How does a small protein grip a surface crowded with arginines? Their charged tips favor water or a well-placed acceptor, while their long stems can lie against nonpolar groups, so a binder has to balance charge, hydrogen bonding and shape. Our target, a zinc finger CGNR domain-containing protein from Actinoplanes, poses this problem across an arginine-rich loop and an adjoining helical surface.

Target sequence: MAMPDLVALINEWGTMPRTLDPTKTGEDPSRTALADDFHPIFATNSTADRAHRITNLLTTTGVRPILTADETGTLTEQWTVADSTQAPRAAAALALRHHLSEHPGRIGVCADDQCADVYVDNSPAGRRRFCCLTCQNRARAAAFRRRARP

Starting design, a 70-residue minibinder: MRLQLLLHDNGIIEVWDQDNDDEPLLTLTEPATRAEARALAKAIKRRLAVPVQFIVVDGDNPTVENGDLD

This is the structural model for those sequences.
Amino acid sequence: MAMPDLVALINEWGTMPRTLDPTKTGEDPSRTALADDFHPIFATNSTADRAHRITNLLTTTGVRPILTADETGTLTEQWTVADSTQAPRAAAALALRHHLSEHPGRIGVCADDQCADVYVDNSPAGRRRFCCLTCQNRARAAAFRRRARP
Amino acid sequence: MRLQLLLHDNGIIEVWDQDNDDEPLLTLTEPATRAEARALAKAIKRRLAVPVQFIVVDGDNPTVENGDLD
Repeated sequence: MAMPDLVALINEWGTMPRTLDPTKTGEDPSRTALADDFHPIFATNSTADRAHRITNLLTTTGVRPILTADETGTLTEQWTVADSTQAPRAAAALALRHHLSEHPGRIGVCADDQCADVYVDNSPAGRRRFCCLTCQNRARAAAFRRRARP
Repeated sequence: MRLQLLLHDNGIIEVWDQDNDDEPLLTLTEPATRAEARALAKAIKRRLAVPVQFIVVDGDNPTVENGDLD
């Protein structure tokens, strides 16, 4: 699973993102449960809490590496779970683990008051605070009005 | 560098670096019309050769109006 796919899942199906965006319609309790396992990892500011939550997901899914051989004798490393219903959760936990090991701290939750979408921070300075430009501009407009009050 | 020019309800213009939300690069305190703000966005885009997004703010509702900035 790629990080953009995980972000899209969380933002479309997560309880918090959907509560703040009524244009997100439809119901899928399985996708919502999955999204809600991961949203707190993006939302926390604690590196230790992130590590704990990801470790718990890896542990509870039981995900393990295995080696398989093809007919030519080539070994391929694969990740496996005994319970196939856990495969999406395991794949997401592995992707997030890999991303954070390579790019520490490069995830977050939108700082706009009317949004709970998550994001991956690919910005050059690593200081992204908003899931999109619309939310950033809305927050700038609100902050300006607060500064302009007598 | 990518710039955003915001025209606020009271006519004040802010210019922001898209990638830096600590404070605006420039605040123009003389009230501007939409036409004046658009002309400024166009001039900045042309003179600095950088992308500029022109945004008109109505309350908390920013609207991108990049129409004829060429």

All structures and binding effects described here are computed predictions, not measurements. Residues numbered up to 70 belong to the binder, and those above 100 to the target.

At the start, binder His8, Asn10, Ile12 and Glu14 gather around target Phe144, and Trp16 lies against Arg140. The binder loop from Gln18 to Asp22 meets Arg127, Arg129, Leu133, Gln136 and Arg140, while a second loop, from Val57 to Pro62, reaches along the helix to Arg145. Each mutant is compared with the parent sequence, meaning the best design so far.

We begin with p.Glu14Ala and p.Asn20Thr, which together are predicted to impair binding. In the parent, Glu14 on the second strand touches target Phe144 and forms a salt bridge with Arg147, while loop residue Asn20 hydrogen-bonds to Arg140 through its backbone. Alanine cannot keep the salt bridge, and threonine adds branching beside the backbone. The mutant cannot be placed reliably, and either change could be responsible.

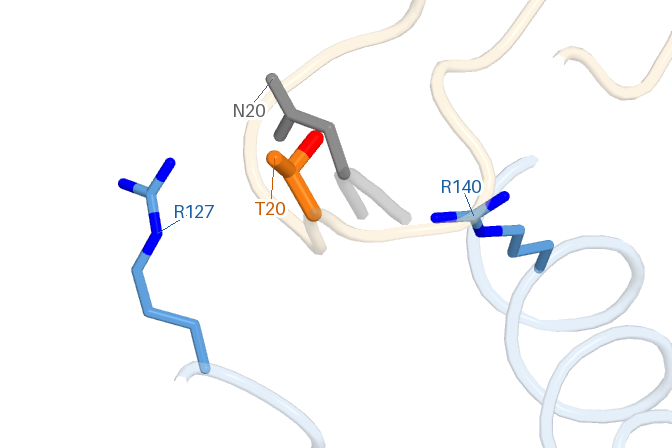
The p.Asn20Thr substitution near target Arg127 and Arg140, with the old side chain gray, the new one orange and target residues blue, as in every close-up. Dashes in these pictures mark polar contacts in a single prediction; the description keeps to bonds found in a majority of the models.

With p.Asp60Glu, predicted binding is essentially unchanged. Loop residue Asp60 rests against target Arg145 and pairs with its charge, whereas the longer glutamate only grazes Arg138 and Arg145. This particular salt bridge therefore seems to contribute little, at least while an acid remains nearby. The parent keeps Asp60.

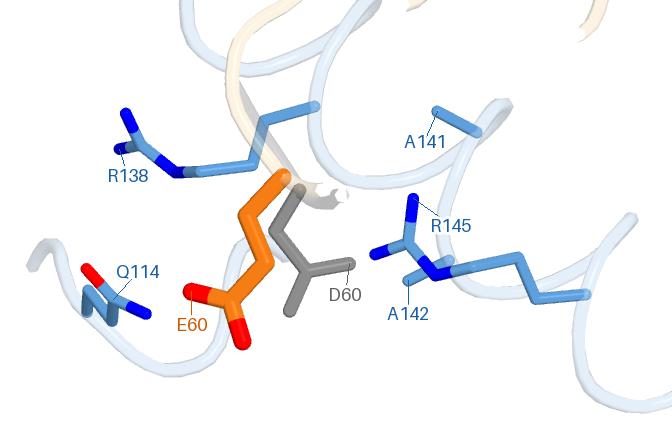
The p.Asp60Glu substitution near target Arg138 and Arg145.

The combination of p.Trp16Gln, p.Asp22Glu and p.Asp60Trp scores below the parent. It removes the broad ring lying on target Arg140, lengthens the acid paired with Arg127, and replaces the acid at Arg145 with a bulky aromatic group. No dependable complex emerges, so we cannot tell which change matters most.

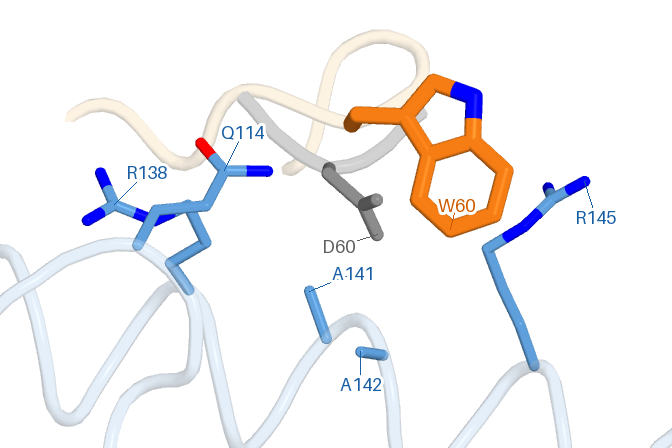
The p.Asp60Trp substitution near target Arg138, Ala141 and Arg145.

On its own, p.Asn20Asp is predicted to boost binding. Aspartate has nearly the shape of asparagine and keeps the backbone hydrogen bond to target Arg140, but its charge adds a salt bridge with Arg127. Next door, Asp21 trades its salt bridge with Arg129 for close contact and a hydrogen bond to that residue's backbone, and Gln4 gains a hydrogen bond to Gln136. The added charge pair is the likeliest source of the gain. This mutant becomes the parent sequence.

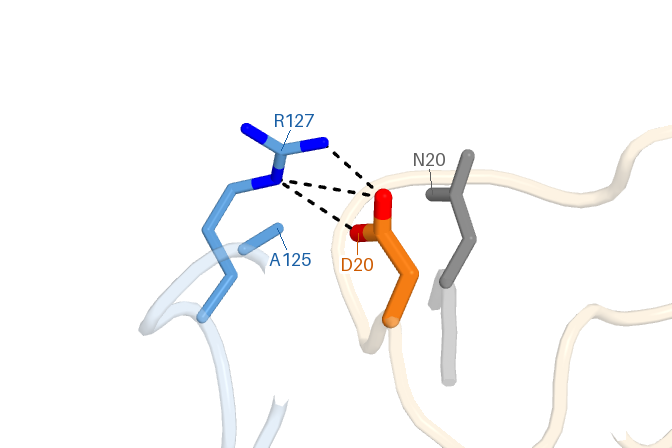
The p.Asn20Asp substitution near target Ala125 and Arg127.

The substitution p.Asp21Glu gives a poorer predicted binder. Asp21 is closely enmeshed with the target: it lies against Arg129 and Phe130, hydrogen-bonds to the Arg129 backbone and to Gln136, and forms a salt bridge with Arg140. The glutamate version yields no trustworthy arrangement. Since the charge is the same, we infer that side-chain length matters here.

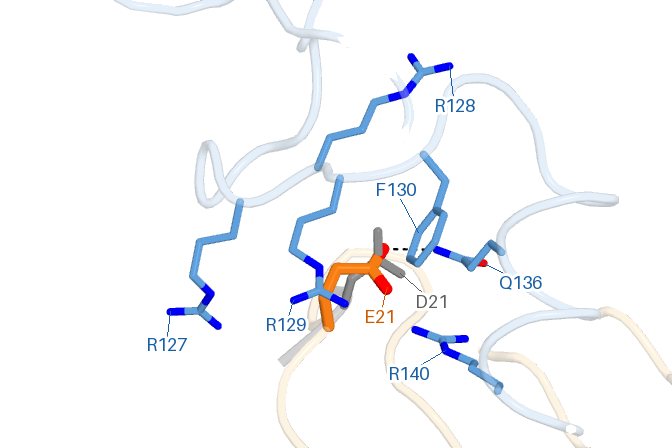
The p.Asp21Glu substitution among target Arg127, Arg128, Arg129, Phe130, Gln136 and Arg140.

Together, p.Gln18Ile and p.Gln53Met are predicted to improve binding greatly. Ile18 keeps the backbone hydrogen bond to target Gln136 but gives up the contact that glutamine made with Leu133. On the fourth strand, Met53 only brushes Leu133 and Asn137, as Gln53 did. Elsewhere, Asp21 gains contact with Arg128, and Asp9 loses a salt bridge with Arg145. Removing polar amides near a leucine may help, but the contacts do not explain so large an effect. Both substitutions are carried forward.

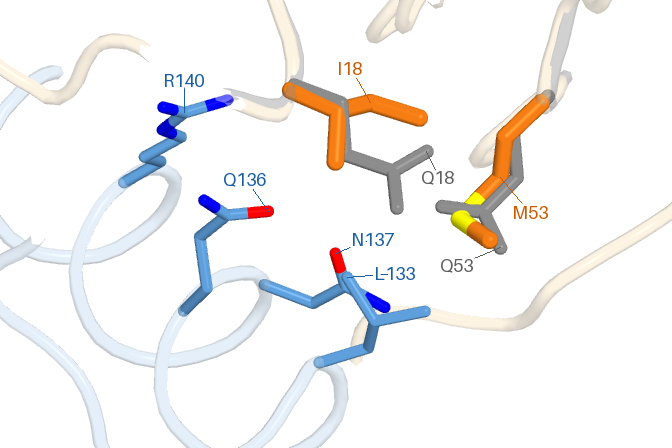
The p.Gln18Ile and p.Gln53Met substitutions near target Leu133, Gln136, Asn137 and Arg140.

Predicted binding is improved by p.Leu6Met, p.Ile12Ala and p.Val57Ala in combination. On the first strand, Leu6 touches only target Arg140, whereas the flexible, unbranched methionine reaches Asn137 and Ala141 as well. Ala12 still meets Phe144 despite its smaller size, Ala57 largely withdraws from Ala141, and Asp20 sits less snugly against Arg127. The wider reach of Met6 is a plausible cause, though it is not isolated here. All three enter the parent sequence.

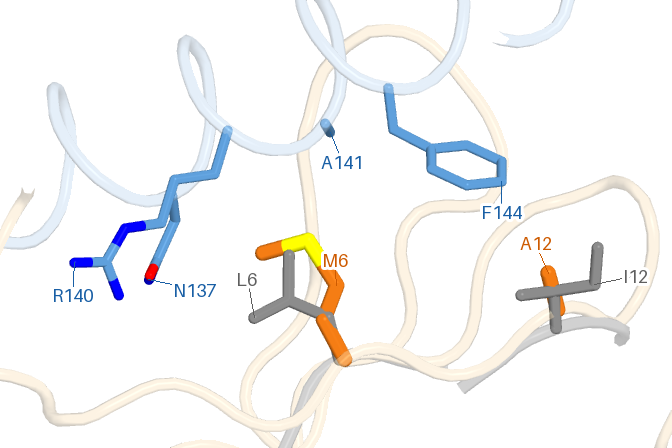
The p.Leu6Met and p.Ile12Ala substitutions near target Asn137, Arg140, Ala141 and Phe144.

A mutant carrying p.His8Trp and p.Asp60Ser scores far below its parent. His8, on the first strand, lies against target Phe144, while Asp60 in this parent only skims Arg138 and Arg145. Tryptophan may be too large for the space beside Phe144, and serine removes a negative charge near the arginines. Without a credible model of the complex, these explanations cannot be separated.

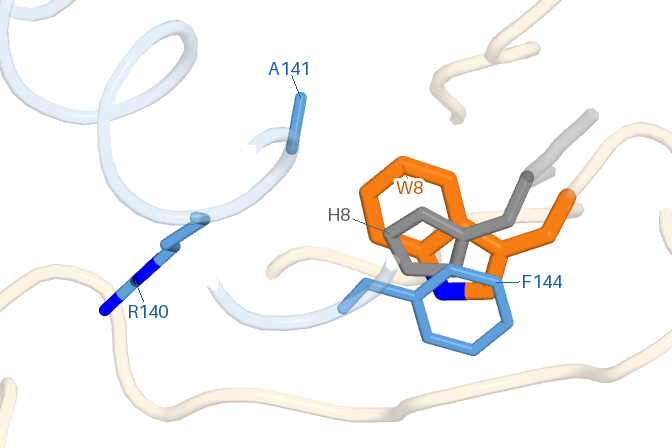
The p.His8Trp substitution near target Arg140, Ala141 and Phe144.

The single substitution p.Gln4Ser makes a better predicted binder. Gln4, on the first strand, hydrogen-bonds to target Asn137 and Arg140; serine gives up those bonds and scarcely reaches Arg140. Meanwhile, Asp20 regains close contact with Arg127. A hydrogen bond is not automatically a net gain, because its partners must first shed water, and the smaller residue may also let the surfaces settle together. Ser4 joins the parent sequence.

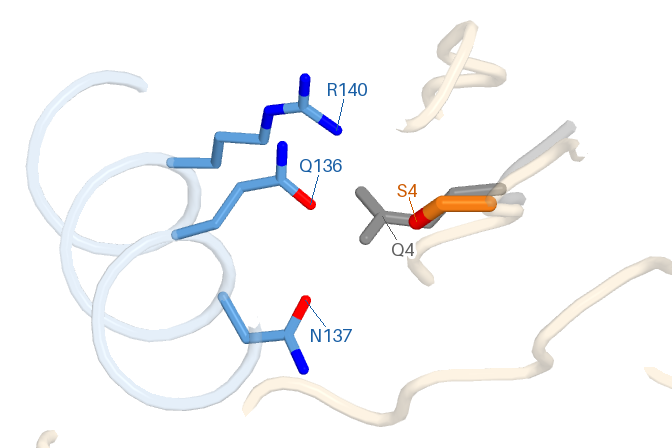
The p.Gln4Ser substitution near target Gln136, Asn137 and Arg140.

Pairing p.Trp16Phe with p.Ile18Val is predicted to diminish binding. Phe16 still lies on target Arg140, and Val18 retains the backbone hydrogen bond to Gln136. Met53 gains contact with Leu133, but Asp20 loosens against Arg127. Both new side chains are smaller, so reduced coverage of the target is one possible reading, though the contacts change little. The parent is retained.

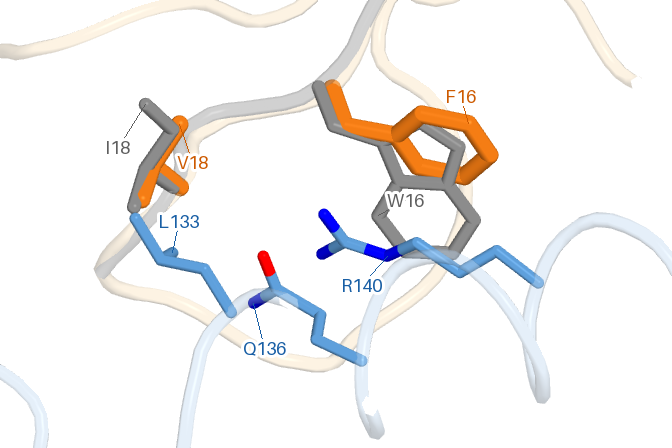
The p.Ile18Val and p.Trp16Phe substitutions near target Leu133, Gln136 and Arg140.

With p.His8Arg, p.Glu14Asp and p.Ile55Tyr, predicted binding is sharply reduced. A positive charge replaces the histidine at target Phe144, the acid that reaches Arg147 is shortened, and a large ring replaces the fourth-strand isoleucine against Asn137. Repulsion, lost reach and crowding are all possible, but the binding geometry is too uncertain to choose among them.

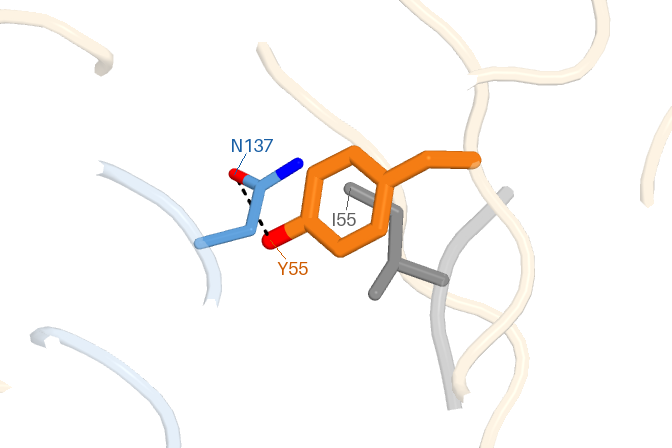
The p.Ile55Tyr substitution beside target Asn137.

By itself, p.Asp20Met is predicted to impair binding severely. Methionine still rests against target Arg127 and keeps the backbone hydrogen bond to Arg140, but cannot form the salt bridge. Its neighbors also lose their hold on Arg127: Asp21 its backbone hydrogen bond, and Asp22 its close contact. A new contact between Met53 and Leu133 does not compensate. Aspartate outperforms both neutral asparagine and methionine here, which suggests that its charge helps anchor the loop.

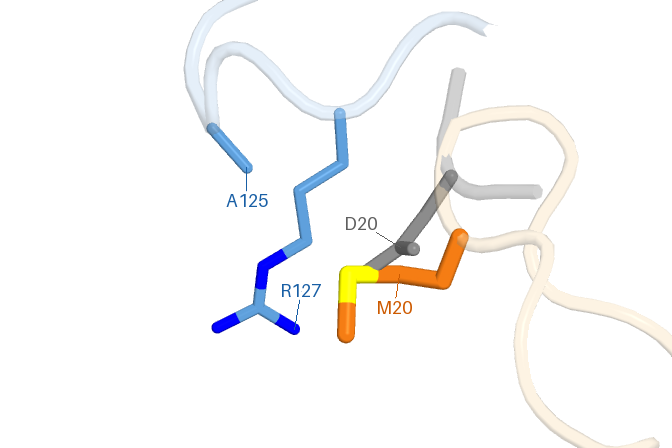
The p.Asp20Met substitution near target Ala125 and Arg127.

Combining p.Met6Val, p.Trp16Asp and p.Asp22Trp produces a much poorer predicted binder. Valine shortens the side chain spanning target Asn137, Arg140 and Ala141, aspartate removes the ring over Arg140, and tryptophan replaces an acid beside Arg127. The complex cannot be modelled with confidence, so individual effects stay unknown. Even so, placing an acid near an arginine is evidently no guarantee of a predicted gain.

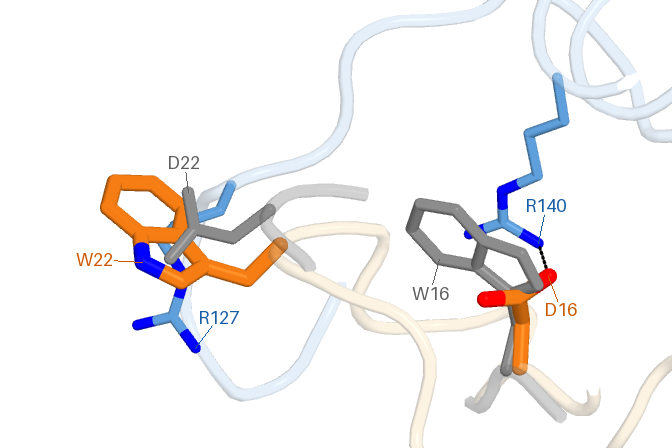
The p.Asp22Trp and p.Trp16Asp substitutions near target Arg127 and Arg140.

The p.Ala12Gly mutant scores about level with the parent. Removing the methyl group from this second-strand position leaves only a glancing contact with target Phe144. That contact appears dispensable, perhaps because His8, Asn10 and Glu14 also meet the ring. Ala12 stays.

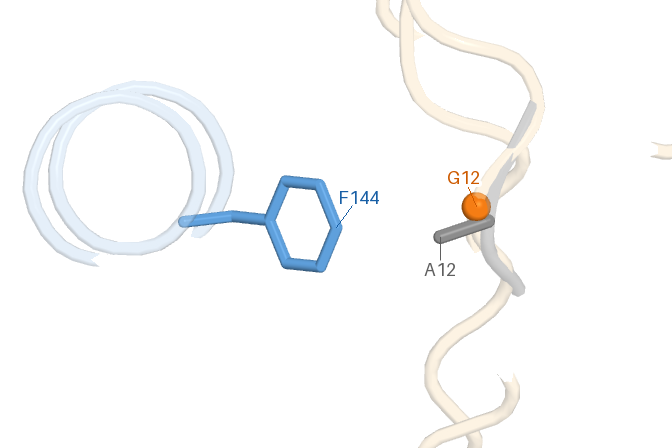
The p.Ala12Gly substitution beside target Phe144.

Predicted binding is reduced when p.Ile18Phe accompanies p.Pro62Ser. Phe18 keeps the backbone hydrogen bond to target Gln136 and adds contact with Leu133; Met53 also meets Leu133, and Asp19 meets Pro124. However, Pro62 lay against Asn137 and Arg138, and serine only grazes Asn137. Losing proline's contacts and rigidity may outweigh the additions, or phenylalanine may itself fit poorly. The parent stands.

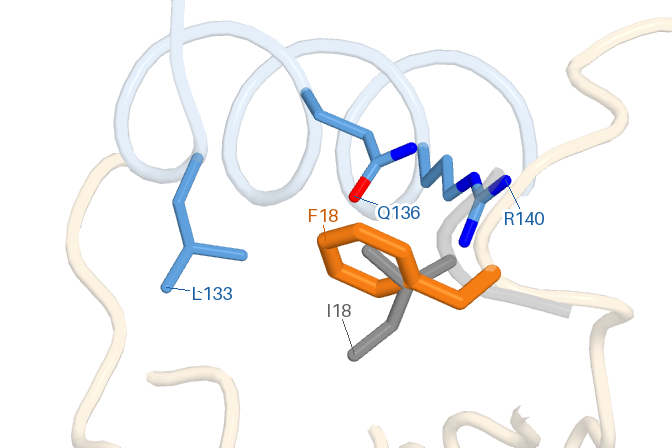
The p.Ile18Phe substitution near target Leu133, Gln136 and Arg140.

The pair p.Asp19Tyr and p.Ile55Thr is predicted to diminish binding greatly. Asp19 hardly reaches target Ser123 and Pro124, while tyrosine lies against both, and Thr55 still meets Asn137 as isoleucine did. These contacts do not account for the decline. It could reflect the loss of negative charge near the arginine-rich loop, or of nonpolar bulk on the fourth strand.

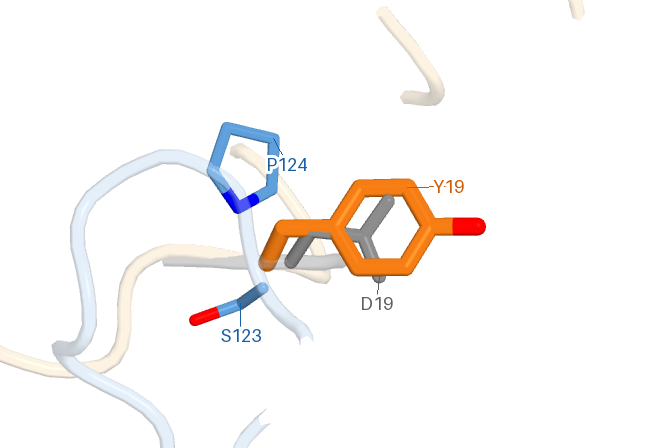
The p.Asp19Tyr substitution near target Ser123 and Pro124.

Alone, p.Met6Thr scores below the parent sequence. The short, polar threonine makes no lasting contact with the target, where methionine spanned Asn137, Arg140 and Ala141. Although Met53 gains contact with Leu133, Asp17 and Asp20 lose their backbone hydrogen bonds to Arg140, and Asp20 loosens against Arg127. We infer that a long nonpolar side chain here both covers the helix and helps keep Arg140 in position.

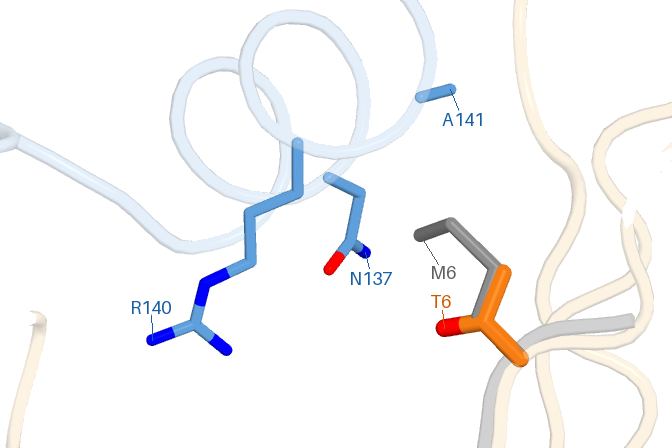
The p.Met6Thr substitution near target Asn137, Arg140 and Ala141.

Introducing p.Asp21Glu with p.Gly59Arg is predicted to impair binding strongly. Glu21 lies along the target loop and retains the hydrogen bond to Gln136 and the salt bridge with Arg140, but loses the hydrogen bonds to the backbones of Arg127 and Arg129. Asp17 also loses its backbone bond to Arg140, while Met53 gains contact with Leu133. Arg59 preserves glycine's backbone hydrogen bond to Arg145, yet brings like charges together. The changes at position 21 fit the earlier result for glutamate alone, though Arg59 may add to the cost.

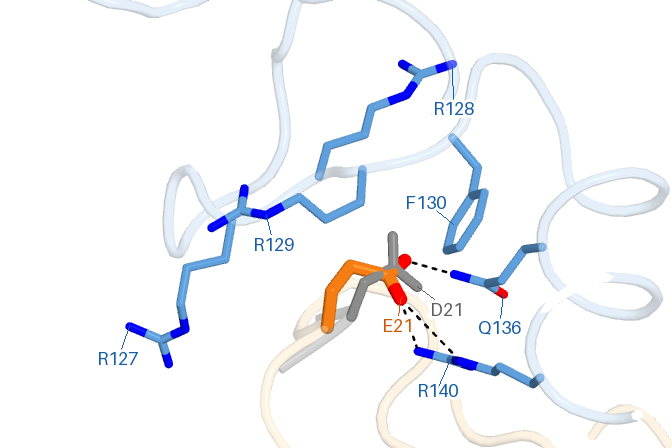
The p.Asp21Glu substitution with target Arg127, Arg128, Arg129, Phe130, Gln136 and Arg140.

A mutant with p.Glu14Gly and p.Asp21Glu scores far below the parent. Glycine abandons both the contact with target Phe144 and the salt bridge with Arg147, and Glu21 again misses the backbones of Arg127 and Arg129. Asp19 gains contact with Pro124, but Met6 and Asp17 lose their interactions with Arg140, and Asp20 loosens against Arg127. Both ends of the interface appear disturbed, and the cost cannot be divided between the substitutions.

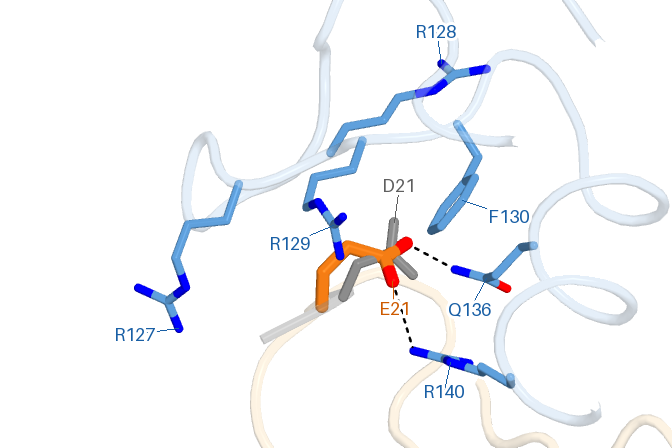
The p.Asp21Glu substitution beside target residues Arg127 to Phe130, Gln136 and Arg140.

The best design overall carries p.Gln4Ser, p.Leu6Met, p.Ile12Ala, p.Gln18Ile, p.Asn20Asp, p.Gln53Met and p.Val57Ala. It is a far better predicted binder than the starting design, and its interface is modelled with confidence.

Final sequence: MRLSLMLHDNGAIEVWDIDDDDEPLLTLTEPATRAEARALAKAIKRRLAVPVMFIVADGDNPTVENGDLD

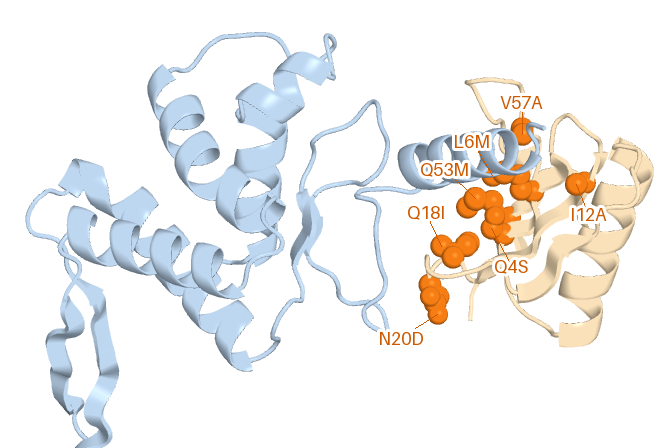
The whole final complex, with the target pale blue, the binder pale orange and side chains that differ from the start as orange spheres.

What does this target want from a binder? The predictions favor short, precisely placed acids at its arginine-rich loop: Asp20 paired with target Arg127, and Asp21 bonded to the loop backbone, Gln136 and Arg140. Against the helix, they favor a long, flexible nonpolar side chain such as Met6, with a small serine at position 4. Single substitutions support each of these preferences.

Evidence from combined substitutions is less specific. It favors nonpolar Ile18 and Met53 as a pair, and keeping Trp16 over target Arg140, His8 at Phe144, Glu14 at Phe144 and Arg147, and Ile55 and Pro62 along the helix. Position 12 tolerates alanine or glycine, and position 60 either acid.

The predictions argue against neutralizing position 20, lengthening the acid at 21, or putting a short polar residue at 6. More tentatively, they discourage adding arginine opposite this positive surface, or large rings simply to gain contact. The favored binder places acids where their reach fits and supports them with well-matched nonpolar side chains.